# Designing a nanobody against a RelE/ParE family toxin

The target is a type II toxin-antitoxin system RelE/ParE family toxin from an unclassified Cenarchaeum.

Target sequence: MTSEVKWILVQSRQYEKHRKRYQHDQNVSKTLCERLKSLQDAKDPERLGDIKVGPLNGAYGTRLSKSVRLLFMVDRGAKIIRLLGIGDHKNVYHHD

Starting nanobody, numbered sequentially along the chain: QVQLVESGGGLVQAGGSLRLSCAASGFTRPVWRMEWYRQAPGKEREGVASIGGGGHGTRYADSVKGRFTISRDNAKNTVYLQMNSLKPEDTAVYYCNVLESISVGWITEYWGQGTQVTVSA

A model of the two together, with the target as the first chain:
């Protein structure tokens, strides 16, 4: 299965730290893998998530479980998806 | 261990110039891009300039085109931002962002701690 025009996934050290928190949660990990593949292959990755407002303005979230979300941003100019974090809805976003 | 150290910030009068540096070390894989971002108080972080791993493919925010120049020295693993004709609205903390290629379609990004640039009227 060879990808043509694909989104480059950019992961931060914070995202990796968050991912490790869930590495033993089989349901979250499986869903994360499915979501990342879908994002990478999507024509419009924004449609795979719900837009966030406030301090998370410009970010999108998609559920990994009832309480756990993946947050991401889409940069169409660079053709990249930035993986912002994984966690419950009140602790996912990291301010810089 | 990867480290990014920004320097060159400071206080400057409008119309003046500053040159920012970001020294990168500890990378074991190719660097895909190096970028500068900035964040002013109460505003979201925004991209300023970007340069590809080979020193090509520069991009700039519209607000800085013609005034700022991004460059890199691969031997020193360092990226620079030459900022000329500075305006008060350029006041912000400037962050270095380095994008390390892990595999096809997968990048790890690293952020510096930031350096303050303050432009007085």
């Amino acid at each position: 299965m060879t990808s043509e025009v694909k989104w480059i996934l950019v992961q931060s050290r914070q995202y990796e730290k968050h991912r490790k928190r869930y590495q033993h949660d089989q349901n979250v990990s499986k869903t994360l893998c499915e979501r990342l593949k879908s994002l990478q292959d999507a024509k419009d990755p924004e449609r795979l998530g719900d837009i966030k407002v406030g301090p998370l303005n410009g970010a999108y979230g998609t559920r990994l479980s009832k309480s756990v979300r993946l947050l991401f941003m889409v940069d169409r100019g660079a053709k990249i998806i930035r993986l912002l974090g994984i966690g419950d809805h009140k602790n996912v976003y990291h301010h810089d | 261990q990867v480290q990014l150290v920004e320097s060159g910030g400071g206080l400057v009068q409008a119309g003046g110039s500053l040159r920012l540096s970001c020294a990168a070390s500890g990378f074991t894989r190719p660097v895909w891009r190096m970028e500068w971002y900035r964040q002013a108080p109460g505003k979201e972080r925004e991209g300023v300039a970007s340069i590809g791993g080979g020193g090509h493919g520069t991009r700039y925010a519209d607000s800085v085109k013609g005034r700022f120049t991004i460059s890199r020295d691969n031997a020193k693993n360092t990226v620079y931002l030459q900022m000329n004709s500075l305006k008060p609205e350029d006041t912000a903390v400037y962050y270095c962002n380095v994008l390390e290629s892990i595999s096809v379609g997968w990048i790890t990004e690293y952020w510096g701690q930031g350096t303050q640039v303050t432009v007085s009227a």

All structures and binding effects described here are computed, not measured.

## The middle of CDR3

What happens when the nanobody's Ile107, in CDR3, is mutated to Phe? Predicted affinity increases, and this design becomes the baseline. Ile107 packs against the target's Ile8 and Val10, while its backbone hydrogen-bonds to that of Leu9 and Gln11, in the same target strand. Phe keeps the backbone pairing and Ile8 but loses Val10.

Elsewhere, the binder's Ile102 and Thr108 gain packing on target Gln11, and its Trp106 trades packing on that residue for a hydrogen bond. Binder Trp32 loses target Ile80, and binder Glu35 loses its salt bridge to target Arg82. These mixed changes do not clearly explain the gain.

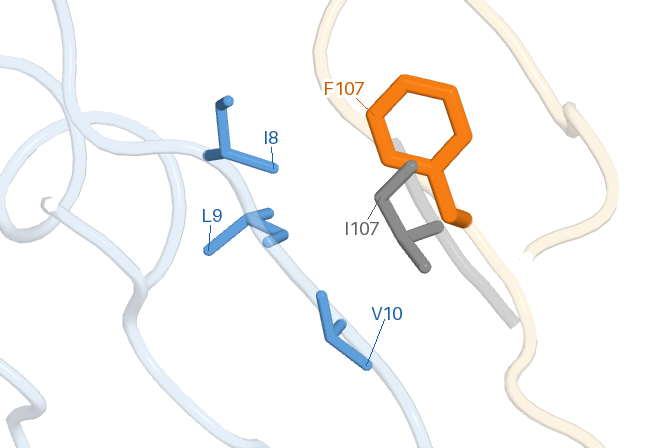
Ile107 to Phe beside target Ile8, Leu9 and Val10, with the old side chain in gray, the new one in orange and target residues in blue. These views use one predicted model apiece and draw its polar contacts as dashes; only those that persist from model to model count as bonds in the text.

Suppose we now mutate Phe107 to Leu, along with Arg29 to Gly in CDR1? The pair increases predicted affinity, and both mutations join the baseline. Position 29 has no lasting contact with the target as either residue. Leu107 keeps the backbone pairing and reaches both Ile8 and Val10 of the target. The binder's Glu35 regains its salt bridge to target Arg82, and its Glu109 gains packing on target Ser12. A flexible aliphatic side chain may fit this hydrophobic patch better than a ring, though Gly29 could contribute indirectly.

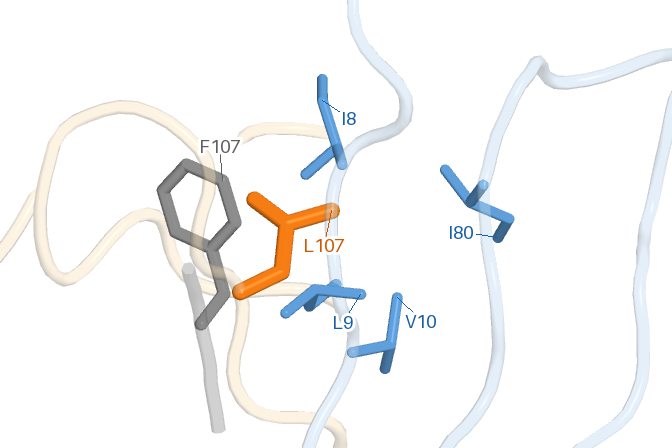
Phe107 to Leu, with target Ile8, Leu9, Val10 and Ile80.

How does the design fare with Gly105 to Arg and Leu107 to Glu? Predicted affinity decreases sharply, and no reliable binding arrangement emerges. In the baseline, the backbone of Gly105 hydrogen-bonds to the backbone of target Leu9 and to the helix residue Gln40. Arg adds bulk and charge at this close approach, while Glu puts a carboxylate where Leu covers hydrophobic side chains. Either could be responsible.

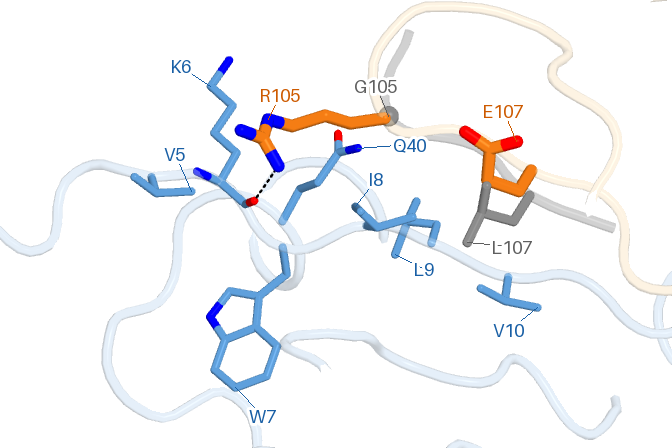
Gly105 to Arg and Leu107 to Glu, near target Ile8, Leu9, Val10 and Gln40.

What about Trp106 to Glu, paired with Leu107 to Ile? There is a large decrease in predicted affinity, with the nanobody's placement left uncertain. Trp106 normally lies against the target's Leu9, Gln11, Leu36 and Leu83, spanning strand and helix. A small, charged side chain is a poor match for so many leucines. Since Ile107 makes its contacts in the starting design, Glu106 is the likelier cause.

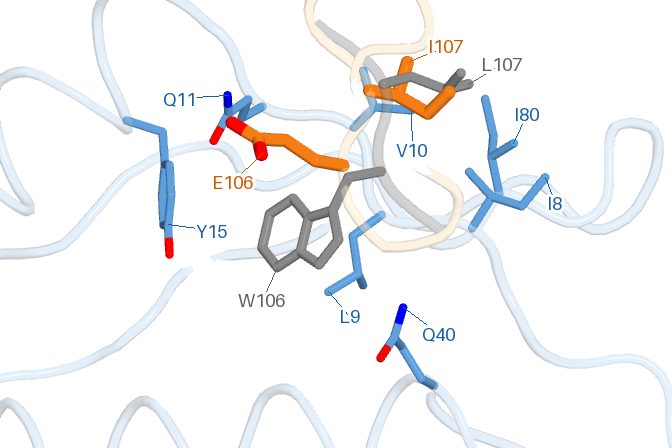
Trp106 to Glu and Leu107 to Ile, laid onto the earlier design's pose, near target Ile8, Leu9, Val10, Gln11 and Gln40.

What does Gly105 to Pro do on its own? It decreases predicted affinity greatly, and the complex has no dependable geometry. With a single mutation, we can assign the effect to this position. Proline has no backbone NH to donate and restricts the chain's angles, so it probably disturbs the way Gly105 meets target Leu9 and Gln40.

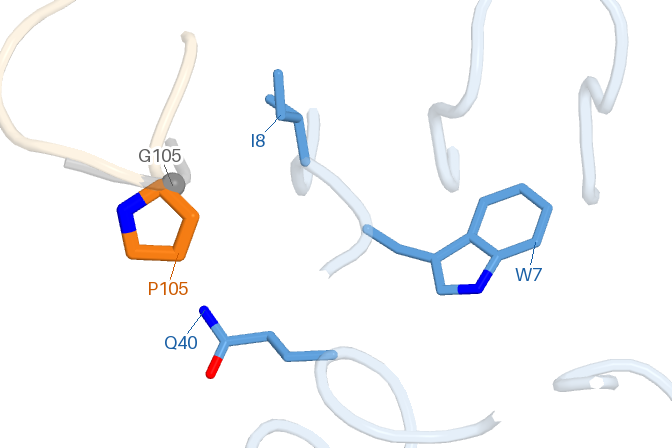
Gly105 to Pro, with target Trp7, Ile8 and Gln40.

And if Trp106 and Leu107 both become Phe? Predicted affinity decreases. Phe106 touches the same target residues as Trp, but Phe107 gives up target Val10 and the nanobody shifts. Binder Glu35 loses its salt bridge to target Arg82, and binder Glu109 leaves target Ser12, although binder Tyr110 picks up target Arg13. These changes resemble the earlier Phe107 design, so we cannot blame the smaller ring at 106 alone.

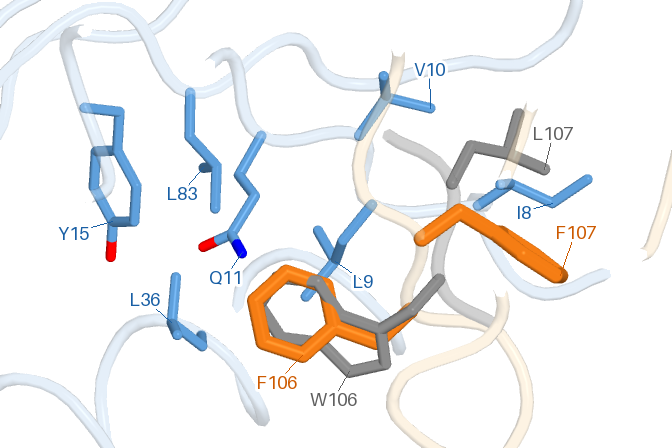
Trp106 to Phe and Leu107 to Phe, among target Ile8, Leu9, Val10, Gln11, Leu36 and Leu83.

## Along CDR3, from position 102 to 109

Where do Leu107 to Ile and Glu109 to Leu take us? To a steep decrease in predicted affinity, without a trustworthy model of the complex. Glu109 ordinarily packs on the target's Val10 and Ser12, pairs with the backbone of Gln11 and forms a salt bridge with Arg82. Leu is similar in size but cannot supply the charge. The missing salt bridge is a plausible cause, although position 107 changes too.

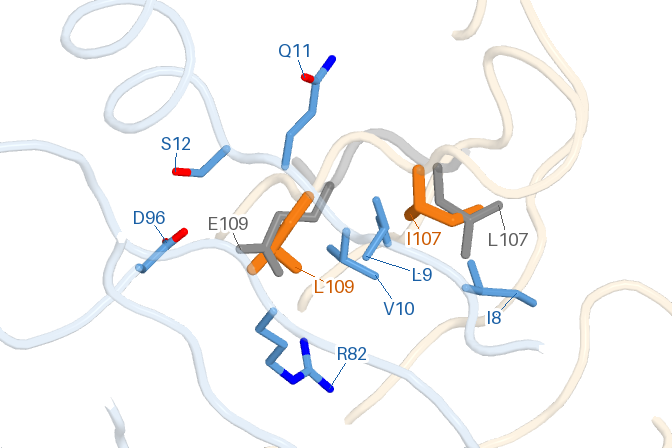
Leu107 to Ile and Glu109 to Leu, near target Ile8, Val10, Gln11, Ser12 and Arg82.

What would you expect from Ile102 to Pro with Thr108 to Arg? Predicted affinity decreases by a wide margin, and the nanobody finds no convincing position. Both original residues meet target Gln11, Ile102 by packing and Thr108 through a hydrogen bond. Pro may reshape the loop, and Arg may be too long to stand in for a small hydroxyl-bearing side chain. This design cannot separate those effects.

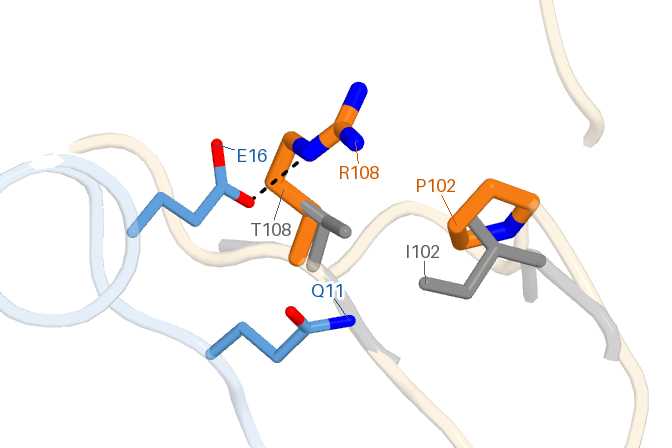
Ile102 to Pro and Thr108 to Arg, with target Gln11 and Glu16.

What if Trp106 and Thr108 are each mutated to Gln? The result is a large decrease in predicted affinity. Gln108 engages target Gln11 well, packing against it and hydrogen-bonding to its side chain and backbone. Gln106, however, retains only target Leu9, giving up Gln11, Leu36 and Leu83. The salt bridge from binder Glu35 to target Arg82 also goes. Added polar contacts apparently cannot make up for the lost hydrophobic packing.

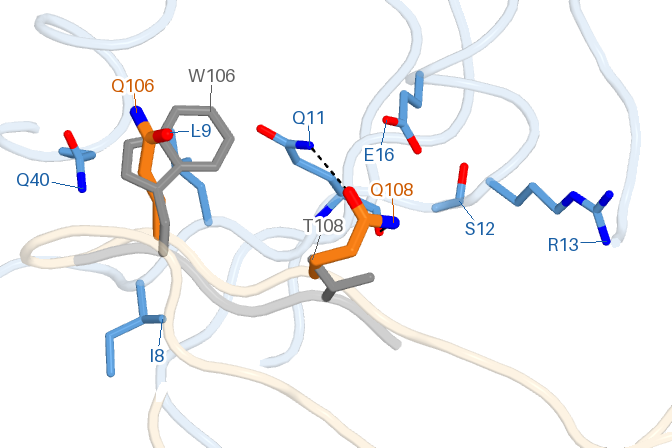
Trp106 to Gln and Thr108 to Gln, near target Leu9, Gln11, Ser12 and Gln40.

How does Gly105 to Pro behave alongside Thr108 to Leu? Predicted affinity decreases steeply, and the binding mode is unresolved. Leu lacks the hydroxyl with which Thr108 can hydrogen-bond to target Gln11. But Pro105 alone already produces this kind of outcome, so we learn little about position 108.

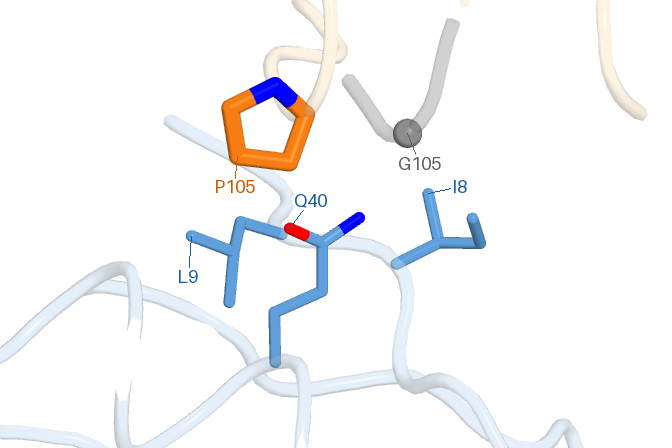
Gly105 to Pro, with target Ile8, Leu9 and Gln40.

What follows from Ile102 to Gly together with Leu107 to Arg? A decrease in predicted affinity. Gly102 has no side chain to rest on target Gln11. Arg107 preserves the backbone pairing and packs on target Ile8, presumably through its aliphatic stem, but misses Val10. The pairing can therefore survive a charged residue here, while lost packing at either position, or a looser loop, may account for the cost.

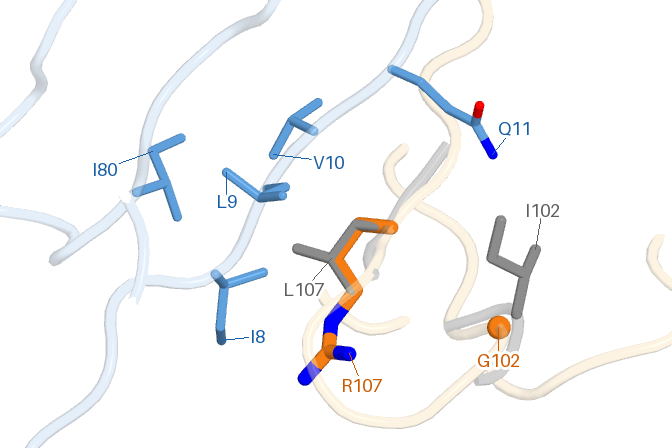
Ile102 to Gly and Leu107 to Arg, beside target Ile8, Leu9, Val10 and Gln11.

Now consider Gly105 to Ile with Leu107 to Phe: which way does it go? Predicted affinity decreases. Ile105 keeps its backbone hydrogen bonds to target Leu9 and Gln40 and adds packing on Lys6, Ile8 and Gln40, so there is room for a side chain. Phe107 again misses target Val10, and again the binder's Glu35 and Glu109 lose target Arg82 and Ser12, respectively. That recurring pattern points toward Phe107, leaving the effect of Ile105 itself uncertain.

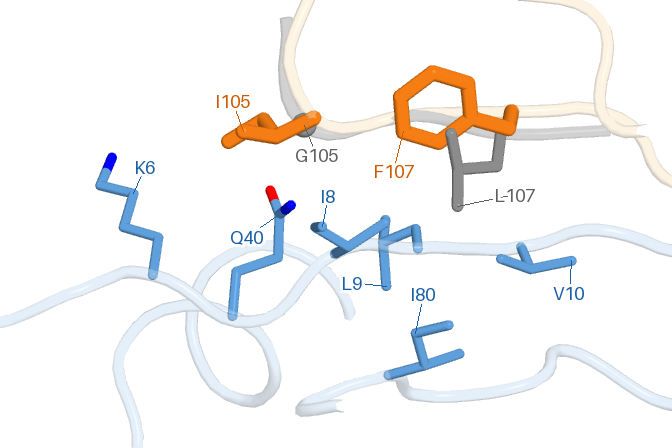
Gly105 to Ile and Leu107 to Phe, with target Lys6, Ile8, Leu9, Val10 and Gln40.

## CDR2 and the full length of CDR3

What comes of Gly54 to Ser in CDR2, combined with Ser101 to Arg in CDR3? Predicted affinity increases, and the baseline takes on both mutations. Position 54 makes no consistent target contact before or after. Ser101 makes none either, and Arg101 only grazes target Ile8. The contacts do not explain the gain. An effect on loop shape is possible, but neither mutation can be credited separately.

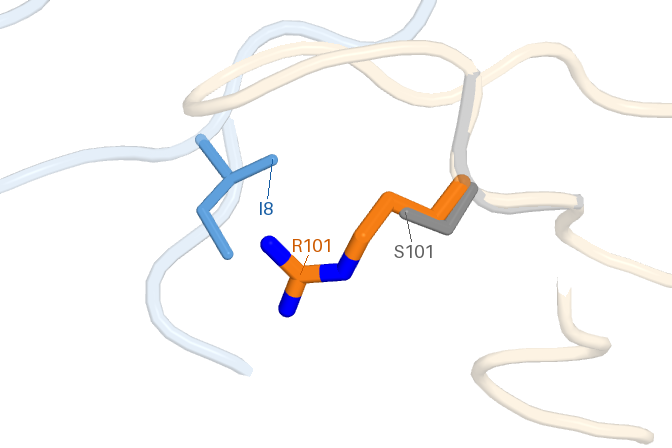
Ser101 to Arg, beside target Ile8.

How about Trp106 to Ser and Thr108 to Ser? This design decreases predicted affinity sharply and yields no credible docked structure. Ser108 retains a hydroxyl that could, in principle, reach target Gln11. Ser106 is far too small to cover target Leu9, Leu36 and Leu83. Together with the Glu and Gln designs, this suggests that position 106 needs a large hydrophobic side chain.

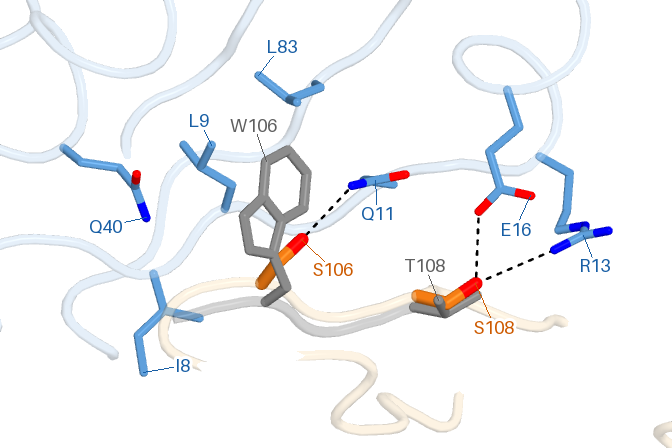
Trp106 to Ser and Thr108 to Ser, near target Leu9, Gln11, Gln40 and Leu83.

On this baseline, what do Ile102 to Ala and Gly105 to Pro do? They bring a large decrease in predicted affinity. Ile102 now only brushes target Gln11, and Ala does the same. This time the contacts of Pro105 can be read: it packs on target Leu9 and Gln40 and keeps a backbone hydrogen bond to Leu9, necessarily through its carbonyl. The hydrogen bond to Gln40 disappears, consistent with proline's missing NH being part of the problem.

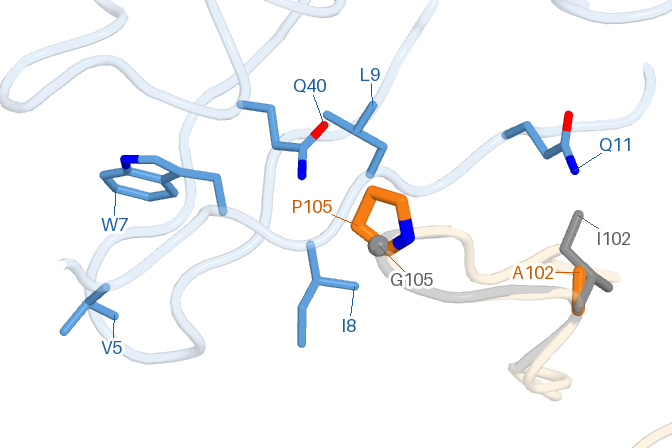
Ile102 to Ala and Gly105 to Pro, with target Ile8, Leu9, Gln11 and Gln40.

What is the effect of Leu99 to Phe plus Glu109 to Asp? Predicted affinity decreases. Phe99 packs on the target's Val10, Ile80 and Arg82, which Leu only skims. Asp109 keeps target Val10 and the salt bridge to Arg82, but loses Ser12 and the backbone pairing with Gln11. Binder Arg59 also loses its salt bridge to target Asp75, despite new contacts elsewhere. The shorter acid may pull the backbone out of line, or the larger ring may displace its neighbors.

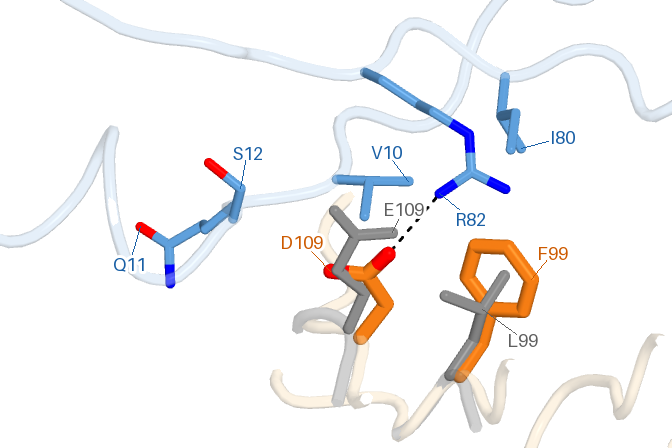
Leu99 to Phe and Glu109 to Asp, among target Val10, Gln11, Ser12, Ile80 and Arg82.

What happens with Gly53 to Ala in CDR2 and Leu107 to Val? Here predicted affinity decreases. Neither Gly53 nor Ala53 holds a contact with the target, and Val107 keeps the same partners and backbone pairing as Leu, so the contacts offer no explanation. Val may cover target Ile8 and Val10 less fully, or Ala may constrain CDR2.

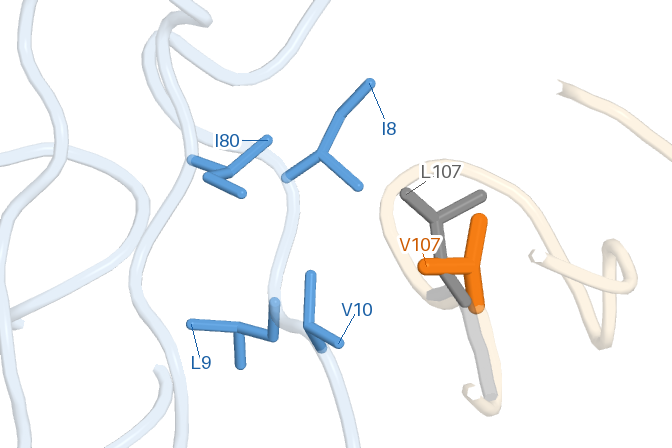
Leu107 to Val, with target Ile8, Leu9, Val10 and Ile80.

And how do Leu99 to His and Leu107 to Pro fare? Predicted affinity decreases greatly, and the nanobody cannot be placed with confidence. His introduces polarity where Leu99 lightly touches target Val10, Ile80 and Arg82. Pro107 removes the backbone NH from a residue that pairs with target Leu9 and Gln11. Broken strand pairing is the likelier explanation, though the mutations are not tested apart.

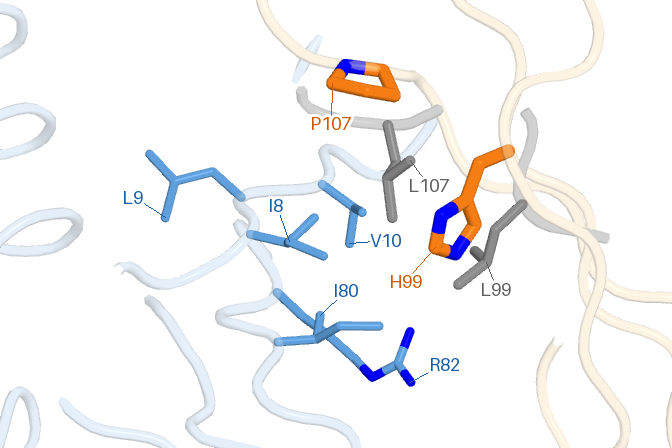
Leu99 to His and Leu107 to Pro, near target Ile8, Leu9, Val10, Ile80 and Arg82.

## The whole interface

The best design carries Arg29 to Gly, Gly54 to Ser, Ser101 to Arg and Ile107 to Leu. Its predicted affinity is much higher than that of the start, and its interface is modelled with moderate confidence.

Final sequence: QVQLVESGGGLVQAGGSLRLSCAASGFTGPVWRMEWYRQAPGKEREGVASIGGSGHGTRYADSVKGRFTISRDNAKNTVYLQMNSLKPEDTAVYYCNVLERISVGWLTEYWGQGTQVTVSA

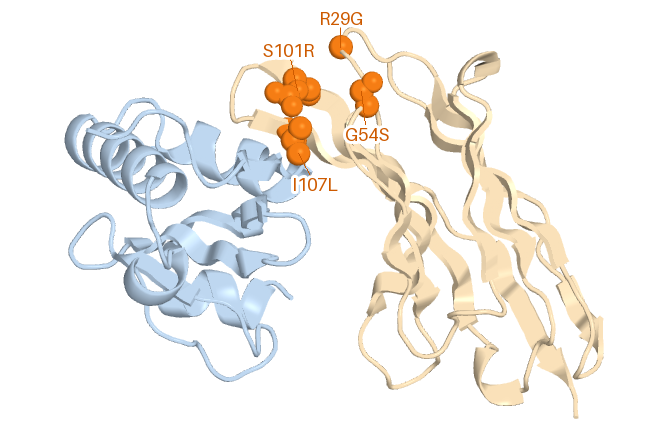
The final complex, with the target in pale blue, the binder in pale orange and side chains that differ from the start as orange spheres.

So what does this target want from a binder? The predictions favor a CDR3 that pairs its backbone with target Leu9 and Gln11, through binder positions 105, 107 and 109. Gly serves at 105, keeping a hydrogen bond to target Gln40. Position 106 calls for a large aromatic, with Trp in the best design, against target Leu9, Leu36 and Leu83. Leu suits 107, covering target Ile8 and Val10. Thr108 offers a hydrogen bond to target Gln11, and Glu109 offers both reach and negative charge toward target Arg82.

Around this core, the modelled binder uses Trp32 against target Ile8 and Ile80, Glu35 and Tyr37 against target Arg82, and Arg59 against target Asp75 and Gly77, though no design mutates these supporting residues.

The predictions argue most clearly against proline at 105 and small or polar residues at 106. With less certainty, since the mutations come in pairs, they also disfavor proline or charge at 107 and shortening or neutralizing Glu109.